Student: A loop proline on the target, bacterial RNA pyrophosphohydrolase, sits against several side chains of this 65-residue minibinder.

The target sequence is: MSIDLKEKKYRKCVGIMILNQEKKILVGKRIDHPSGFWQMPQGGIDNNEEPEEAVWREMKEEIGTNKAKLIKVSEQWISYDIPQKTLNTLPWGKKYIGQTQKWFAFKFTGDNKDIDVGTKNPEFSEWKWAEMSTMVDNIVPFKRDVYSKILKEFKDIF

The starting binder is: DEEEEEEDIRRYLIKIAGRARAMLIEAIRRGDDPNYISNLQRILNKFESALANGEVMRYKNTFSI

Modelled complex:
Amino acid sequence: MSIDLKEKKYRKCVGIMILNQEKKILVGKRIDHPSGFWQMPQGGIDNNEEPEEAVWREMKEEIGTNKAKLIKVSEQWISYDIPQKTLNTLPWGKKYIGQTQKWFAFKFTGDNKDIDVGTKNPEFSEWKWAEMSTMVDNIVPFKRDVYSKILKEFKDIF
Amino acid sequence: DEEEEEEDIRRYLIKIAGRARAMLIEAIRRGDDPNYISNLQRILNKFESALANGEVMRYKNTFSI
């Protein structure tokens, strides 16, 4: 990854894969996209915040609970470019050309009733447990490669 | 700088609140599940409250693509 050698144009984020007892993956339907894409929770890392801190904050902010046990962290940051047309619609889209993400896999240890996407800062309109086989088809097209890589890297936890 | 970032986030939040409002209107028209409709109302209220109270900076890391 060569993004470290000069001023970085990738927004740093964490990604969150949460598995239930049936090895299904928690996904939310984005409020900010009309097409009904289903996405694993993710969010930006604050200044002076480590990825390991950010991931617990983002989990609570996006799905209302942190009842989960960490089982794996991606070895590398996984990056993707965002189409310029999409960047033009984002509040941070003038600063960056894409995102770079550190991914964290968790086992859910709560009950479904603990999950609440209507948090203080809502990102999702609804949520569900999704089959692993549907993940790549249901994500926005420019993230399909990233989702394929994540599923491959975390294959051993299924 | 911070003022520019806050204005960018505010504009985006206005857009997202409008989208949530459209989703709510359509859900009511379709006669969707009442719990879903109630959740959309709750979500829209949170966006509108943040805009009304000038508390938009808490969303700076919320919307990732």

How do the two fit together?

Tutor: The structures are computed, and each outcome reflects a prediction of interface quality, with nothing measured in a lab. That proline is target Pro122, which meets the binder's second helix along with target Ile31. The first helix lies across target Asp32 and Pro91, the third meets target Lys120 and Asn121, and the tail reaches toward target Phe142.

Student: What does Ile65Leu do at the tip of that tail?

Tutor: Predicted affinity holds level, so Ile65 stays. Leucine keeps the nonpolar contacts with target Leu90 and Phe142 and adds Arg30, while a backbone hydrogen bond to target Gln42 drops out.

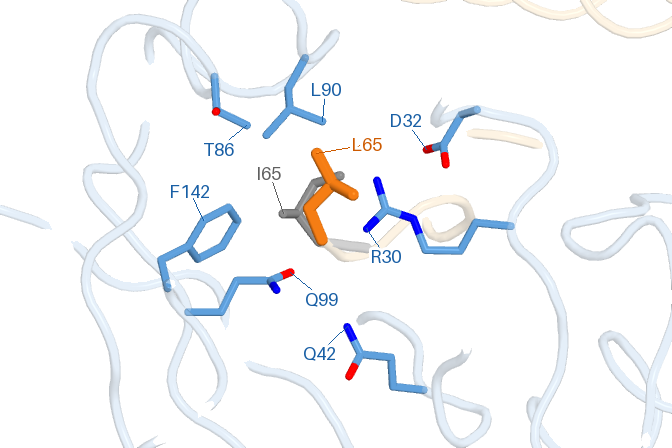
Ile65Leu is shown with the old side chain gray, the new one orange and target residues, including Arg30, Leu90 and Phe142, blue. Here and below, any dashes link polar atoms that lie close in one sampled model; the description keeps to bonds found in a majority of the models.

Student: And Arg42Glu, in the second helix?

Tutor: It comes out behind in the prediction and is dropped. Arginine makes a salt bridge with target Asp116 and a hydrogen bond to the Gly118 backbone. Glutamate would plausibly repel that aspartate, but this candidate cannot be placed reliably, so its contacts are unknown.

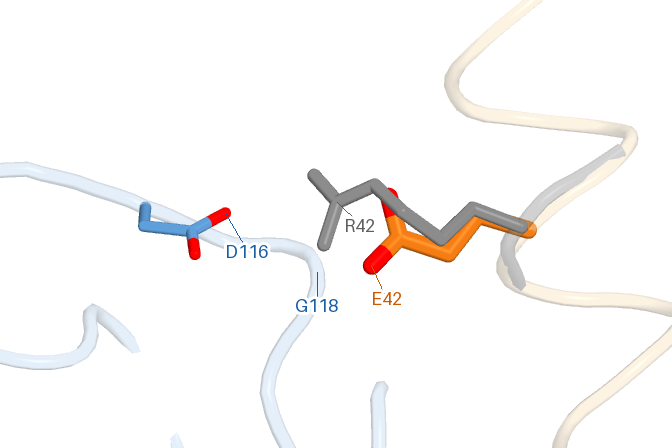
Arg42Glu is shown beside target Asp116 and Gly118.

Student: How does Arg11Phe fare in the binder's first helix?

Tutor: It scores about even with the parent sequence and is not kept. Neither side chain touches the target consistently, which may explain the indifference.

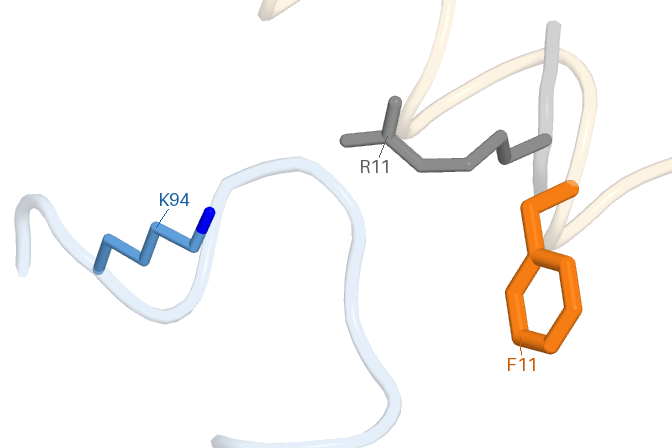
Binder substitution Arg11Phe appears with target Lys94.

Student: What about Tyr59Phe, in the third helix?

Tutor: Predicted affinity rises, and this candidate becomes the parent sequence. Tyrosine rests against target Asn121, whereas phenylalanine reaches Pro122 as well. Binder Arg58 also gains a hydrogen bond to the target's Lys120 backbone. Without its hydroxyl, the ring seems to settle better against this loop.

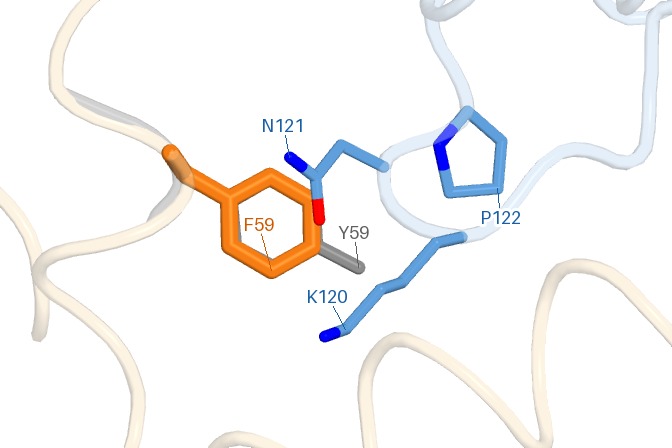
Tyr59Phe is drawn with target Lys120, Asn121 and Pro122.

Student: What happens with Ala20Phe, in the first helix?

Tutor: It scores far below the parent sequence, so Ala20 remains. Alanine only grazes target Ile31, while phenylalanine presses against Ile31 and Ser125. Despite some gains elsewhere, binder Ile16 loses target Ile31 and binder Ile65 loses target Thr86. The ring may be wedging into a space too small for it.

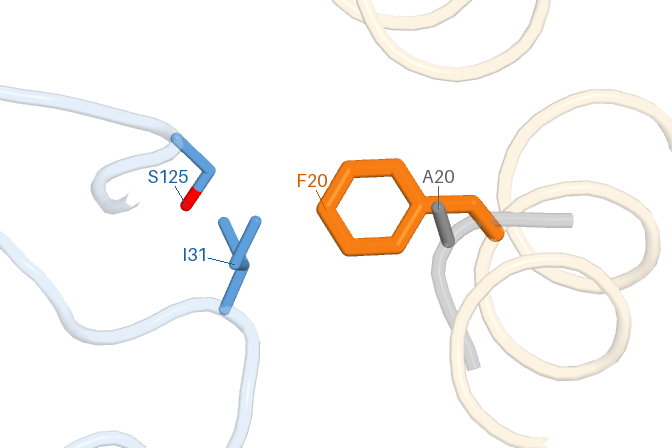
Ala20Phe is shown near target Ile31 and Ser125.

Student: And Asn61Thr, in the tail?

Tutor: The prediction hardly moves, and Asn61 stays. Both residues pair backbone to backbone with target Gly44. Threonine trades a hydrogen bond to target Asp46 for bonds to Arg57 and Glu58, and neighboring tail contacts shuffle, apparently with no net benefit.

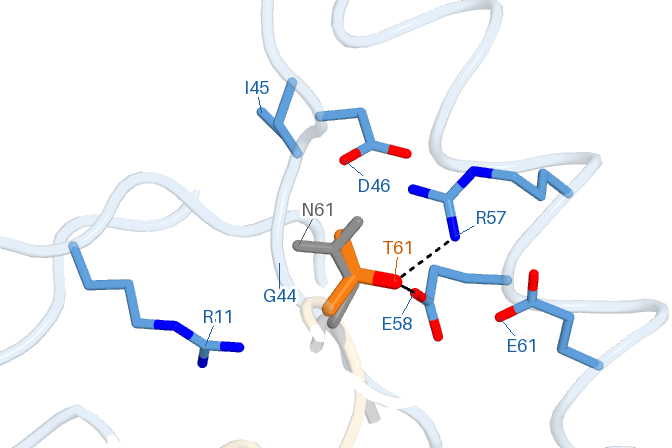
Asn61Thr appears among target Gly44, Asp46, Arg57 and Glu58.

Student: What does Ile16Phe do in the first helix?

Tutor: It is computed to be unfavorable and is discarded. Either side chain lies against target Ile31 and Asp32, and the only loss is between binder Phe63 and target Glu123. The ring may be too bulky, though the contacts do not settle the cause.

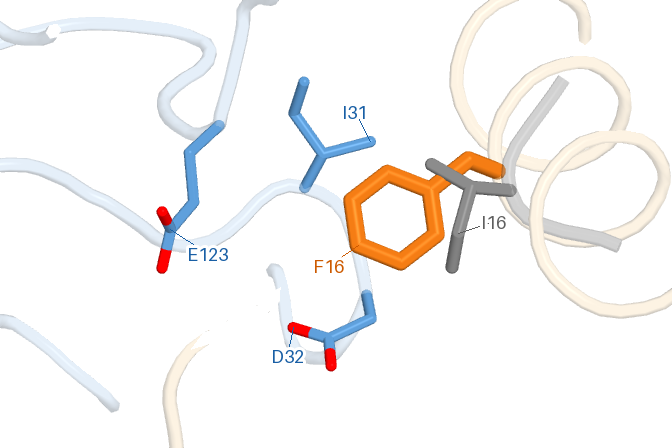
Ile16Phe is drawn with target Ile31, Asp32 and Glu123.

Student: How about Lys60Gln, where the tail begins?

Tutor: Predicted affinity is essentially unchanged, so Lys60 stays. Lysine has a salt bridge to target Asp46 and a backbone hydrogen bond to target Arg11, while glutamine merely brushes target Trp92. Gains elsewhere, including a salt bridge from binder Glu5 to target Lys95, may compensate.

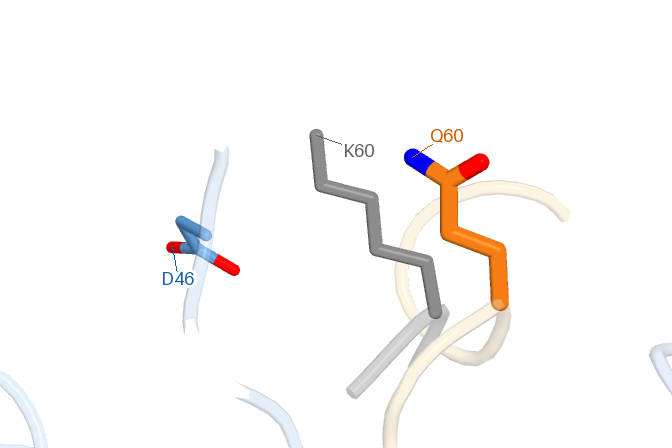
Lys60Gln is shown with target Asp46.

Student: And Ile43Met, in the second helix?

Tutor: It roughly ties with the parent sequence and is left out. Methionine keeps isoleucine's contacts with target Ile31 and Pro122 and extends to Glu123, Phe124 and Ser125. The cost of ordering a more flexible side chain could offset that wider reach.

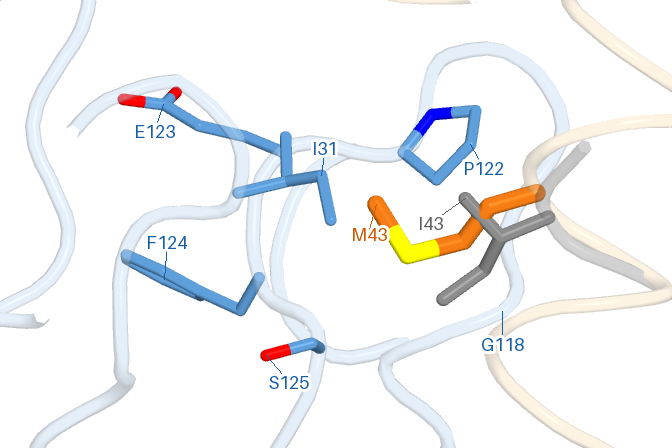
Ile43Met appears with target Ile31 and Pro122 through Ser125.

Student: What comes of Ile9Leu, in the first helix?

Tutor: It is computed to be neutral, and Ile9 remains. Both isomers lean on target Pro91, which seems to accept either branching pattern.

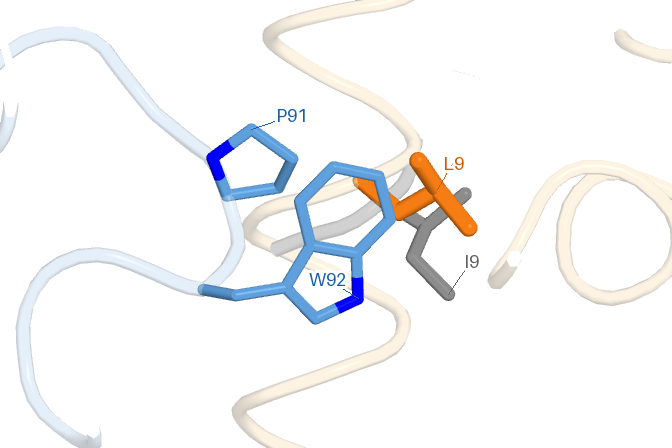
Ile9Leu is drawn beside target Pro91 and Trp92.

Student: And Tyr12Leu, a turn along?

Tutor: This candidate comes out level in the prediction, so Tyr12 stays. Tyrosine hydrogen bonds to target Asp32 and covers Thr89, Leu90 and Pro91, of which leucine retains only Pro91. Other contacts shift both ways, without clearly explaining why the loss costs so little.

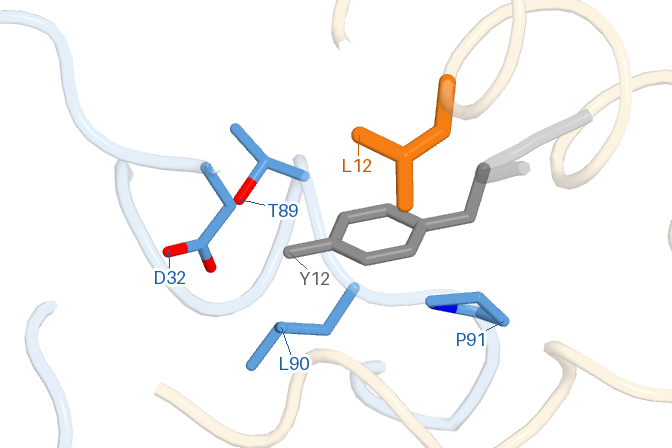
Tyr12Leu is shown with target Asp32, Thr89, Leu90 and Pro91.

Student: How does Lys46Gln fare in the second helix?

Tutor: It comes out ahead in the prediction and is carried forward. Glutamine gives up lysine's hydrogen bonds to the target backbone at Gly118 and Thr119 but still lies against Lys120 and Pro122. Removing a positive charge beside target Lys120 may be worth more than those bonds.

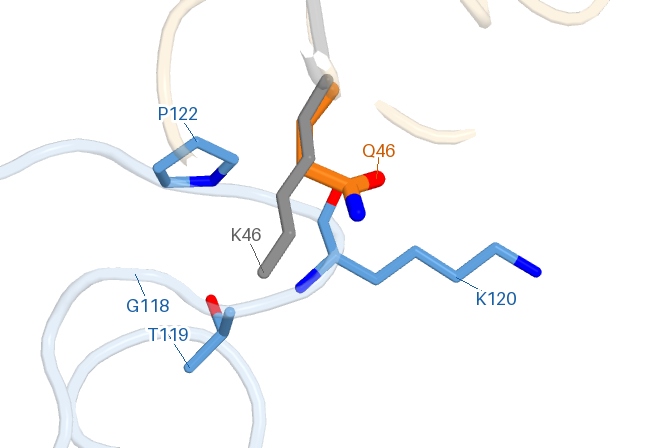
Lys46Gln appears beside target Gly118, Thr119, Lys120 and Pro122.

Student: Back at the tail's tip, what does Ile65Phe do?

Tutor: Predicted affinity stays about the same, and isoleucine is retained. The ring adds target His33, Thr86 and Val140 to the existing packing but loses the backbone hydrogen bond to target Gln42. As with leucine, the pocket appears tolerant of different nonpolar shapes.

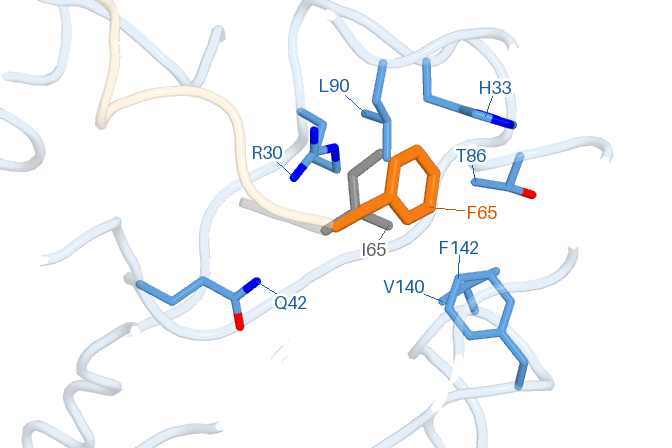
Ile65Phe is drawn among target Arg30, His33, Thr86, Leu90, Val140 and Phe142.

Student: What about Arg58Tyr, in the third helix?

Tutor: Predicted affinity falls, so Arg58 stays. Tyrosine touches target Lys120 and Asn121 but lacks the hydrogen bonds that the arginine residue makes with both. Here those bonds seem to outweigh the penalty of a positive charge near target Lys120.

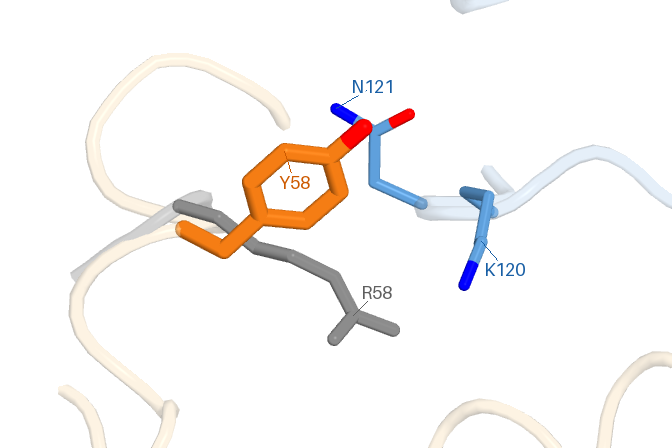
Arg58Tyr is shown against target Lys120 and Asn121.

Student: And Phe59Lys, next door?

Tutor: It comes out far behind in the prediction and is rejected. Lysine forms hydrogen bonds with target Asn121 and the Lys120 backbone but abandons Pro122, and binder Arg58 loses its hold on target Lys120. Of the three residues seen here, only phenylalanine reaches the proline, suggesting that this nonpolar contact matters.

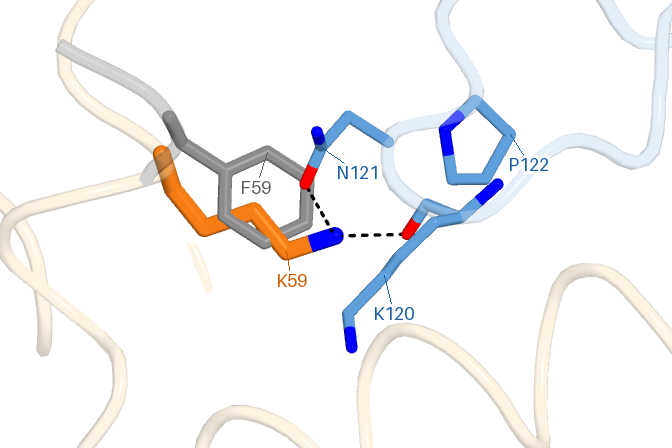
Phe59Lys appears with target Lys120, Asn121 and Pro122.

Student: What happens with Phe47Tyr, in the second helix?

Tutor: This candidate scores above the parent sequence and replaces it. The ring still sits on target Ile31 and Pro122, now with a hydrogen bond to the Pro122 backbone. The added hydroxyl probably helps by finding a partner without disturbing the packing.

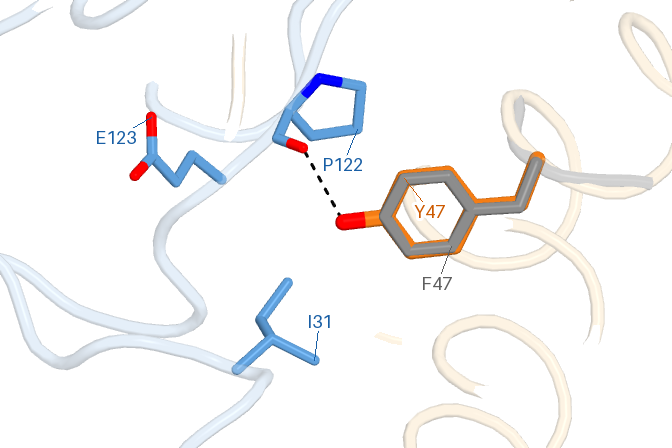
Phe47Tyr is drawn beside target Ile31, Pro122 and Glu123.

Student: How about Lys60Arg, in the tail?

Tutor: There is no real change in the prediction, so Lys60 remains. Arginine preserves the backbone hydrogen bond to target Arg11 but not the salt bridge to target Asp46. Together with the glutamine result, this suggests the bridge is dispensable.

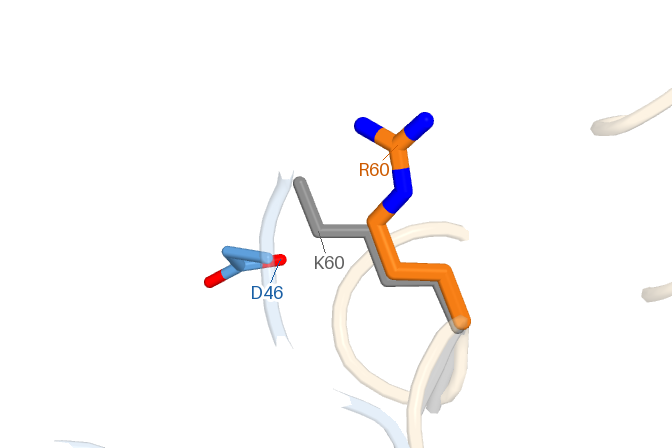
Lys60Arg is shown near target Asp46.

Student: And Phe63Tyr, further along the tail?

Tutor: It is computed to be unfavorable, and Phe63 stays. Phenylalanine lies against target Glu123 and bonds to it through the backbone, while tyrosine contacts target Pro91 instead. The hydroxyl may favor a less useful position for this part of the tail.

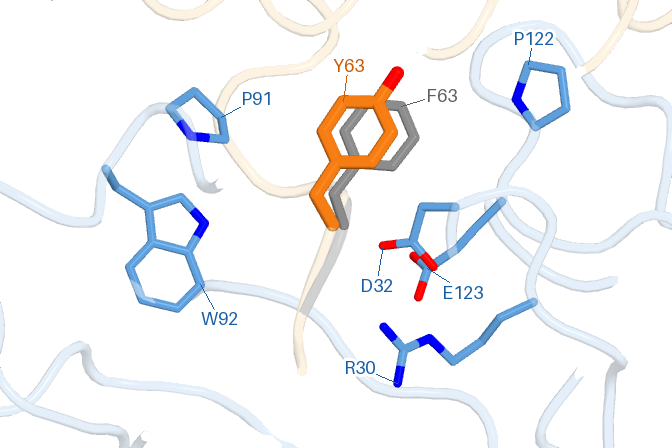
Phe63Tyr appears among target Pro91, Trp92, Pro122 and Glu123.

Student: What does Asn39Thr do in the second helix?

Tutor: Predicted affinity rises, and the substitution is kept. Asparagine has no consistent partner, and threonine only skims target Val117, Gly118 and Ser125, while binder Arg42 and Phe63 each lose some packing. These contacts do not explain the gain well.

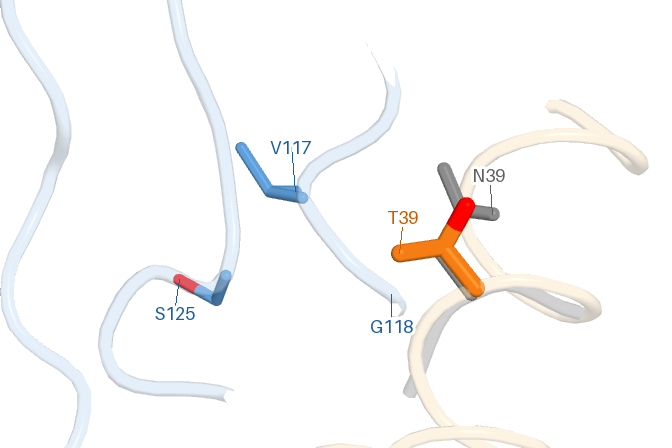
Asn39Thr is drawn with target Val117, Gly118 and Ser125.

Student: Which design is best overall?

Tutor: The one carrying Asn39Thr + Lys46Gln + Phe47Tyr + Tyr59Phe, which scores far above the start and has a confidently predicted interface.

Its sequence is: DEEEEEEDIRRYLIKIAGRARAMLIEAIRRGDDPNYISTLQRILNQYESALANGEVMRFKNTFSI

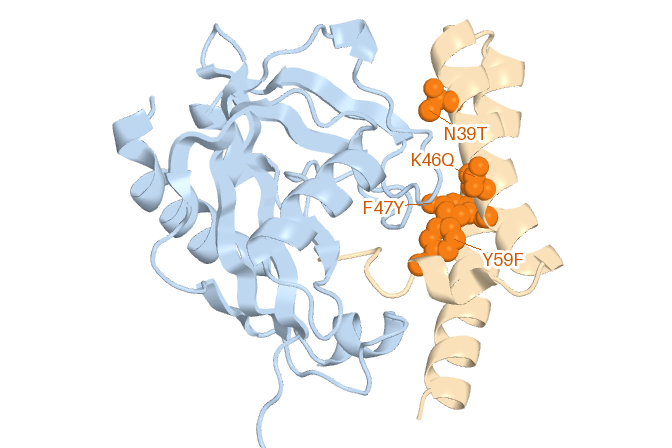
The whole final complex is shown with the target pale blue, the binder pale orange and the side chains that differ from the start as orange spheres.

Student: So what does this target want from a binder?

Tutor: The predictions favor a close fit to target Ile31 and the loop from Asp116 to Glu123. Around target Pro122, they prefer a nonpolar ring at binder position 59, a ring that can donate a hydrogen bond at 47, and neutral glutamine over lysine at 46. They also favor binder Arg42 facing target Asp116, binder Arg58 bonding to the loop's backbone and, for unclear reasons, threonine at 39. Binder positions 9, 12, 43 and 65 supply packing but tolerate the hydrophobic alternatives tried.

On the binder, the predictions argue against an acid at 42, tyrosine at 58 or 63, and phenylalanine at 16. They argue most strongly against a bulky ring in place of the small Ala20 and against lysine in place of Phe59.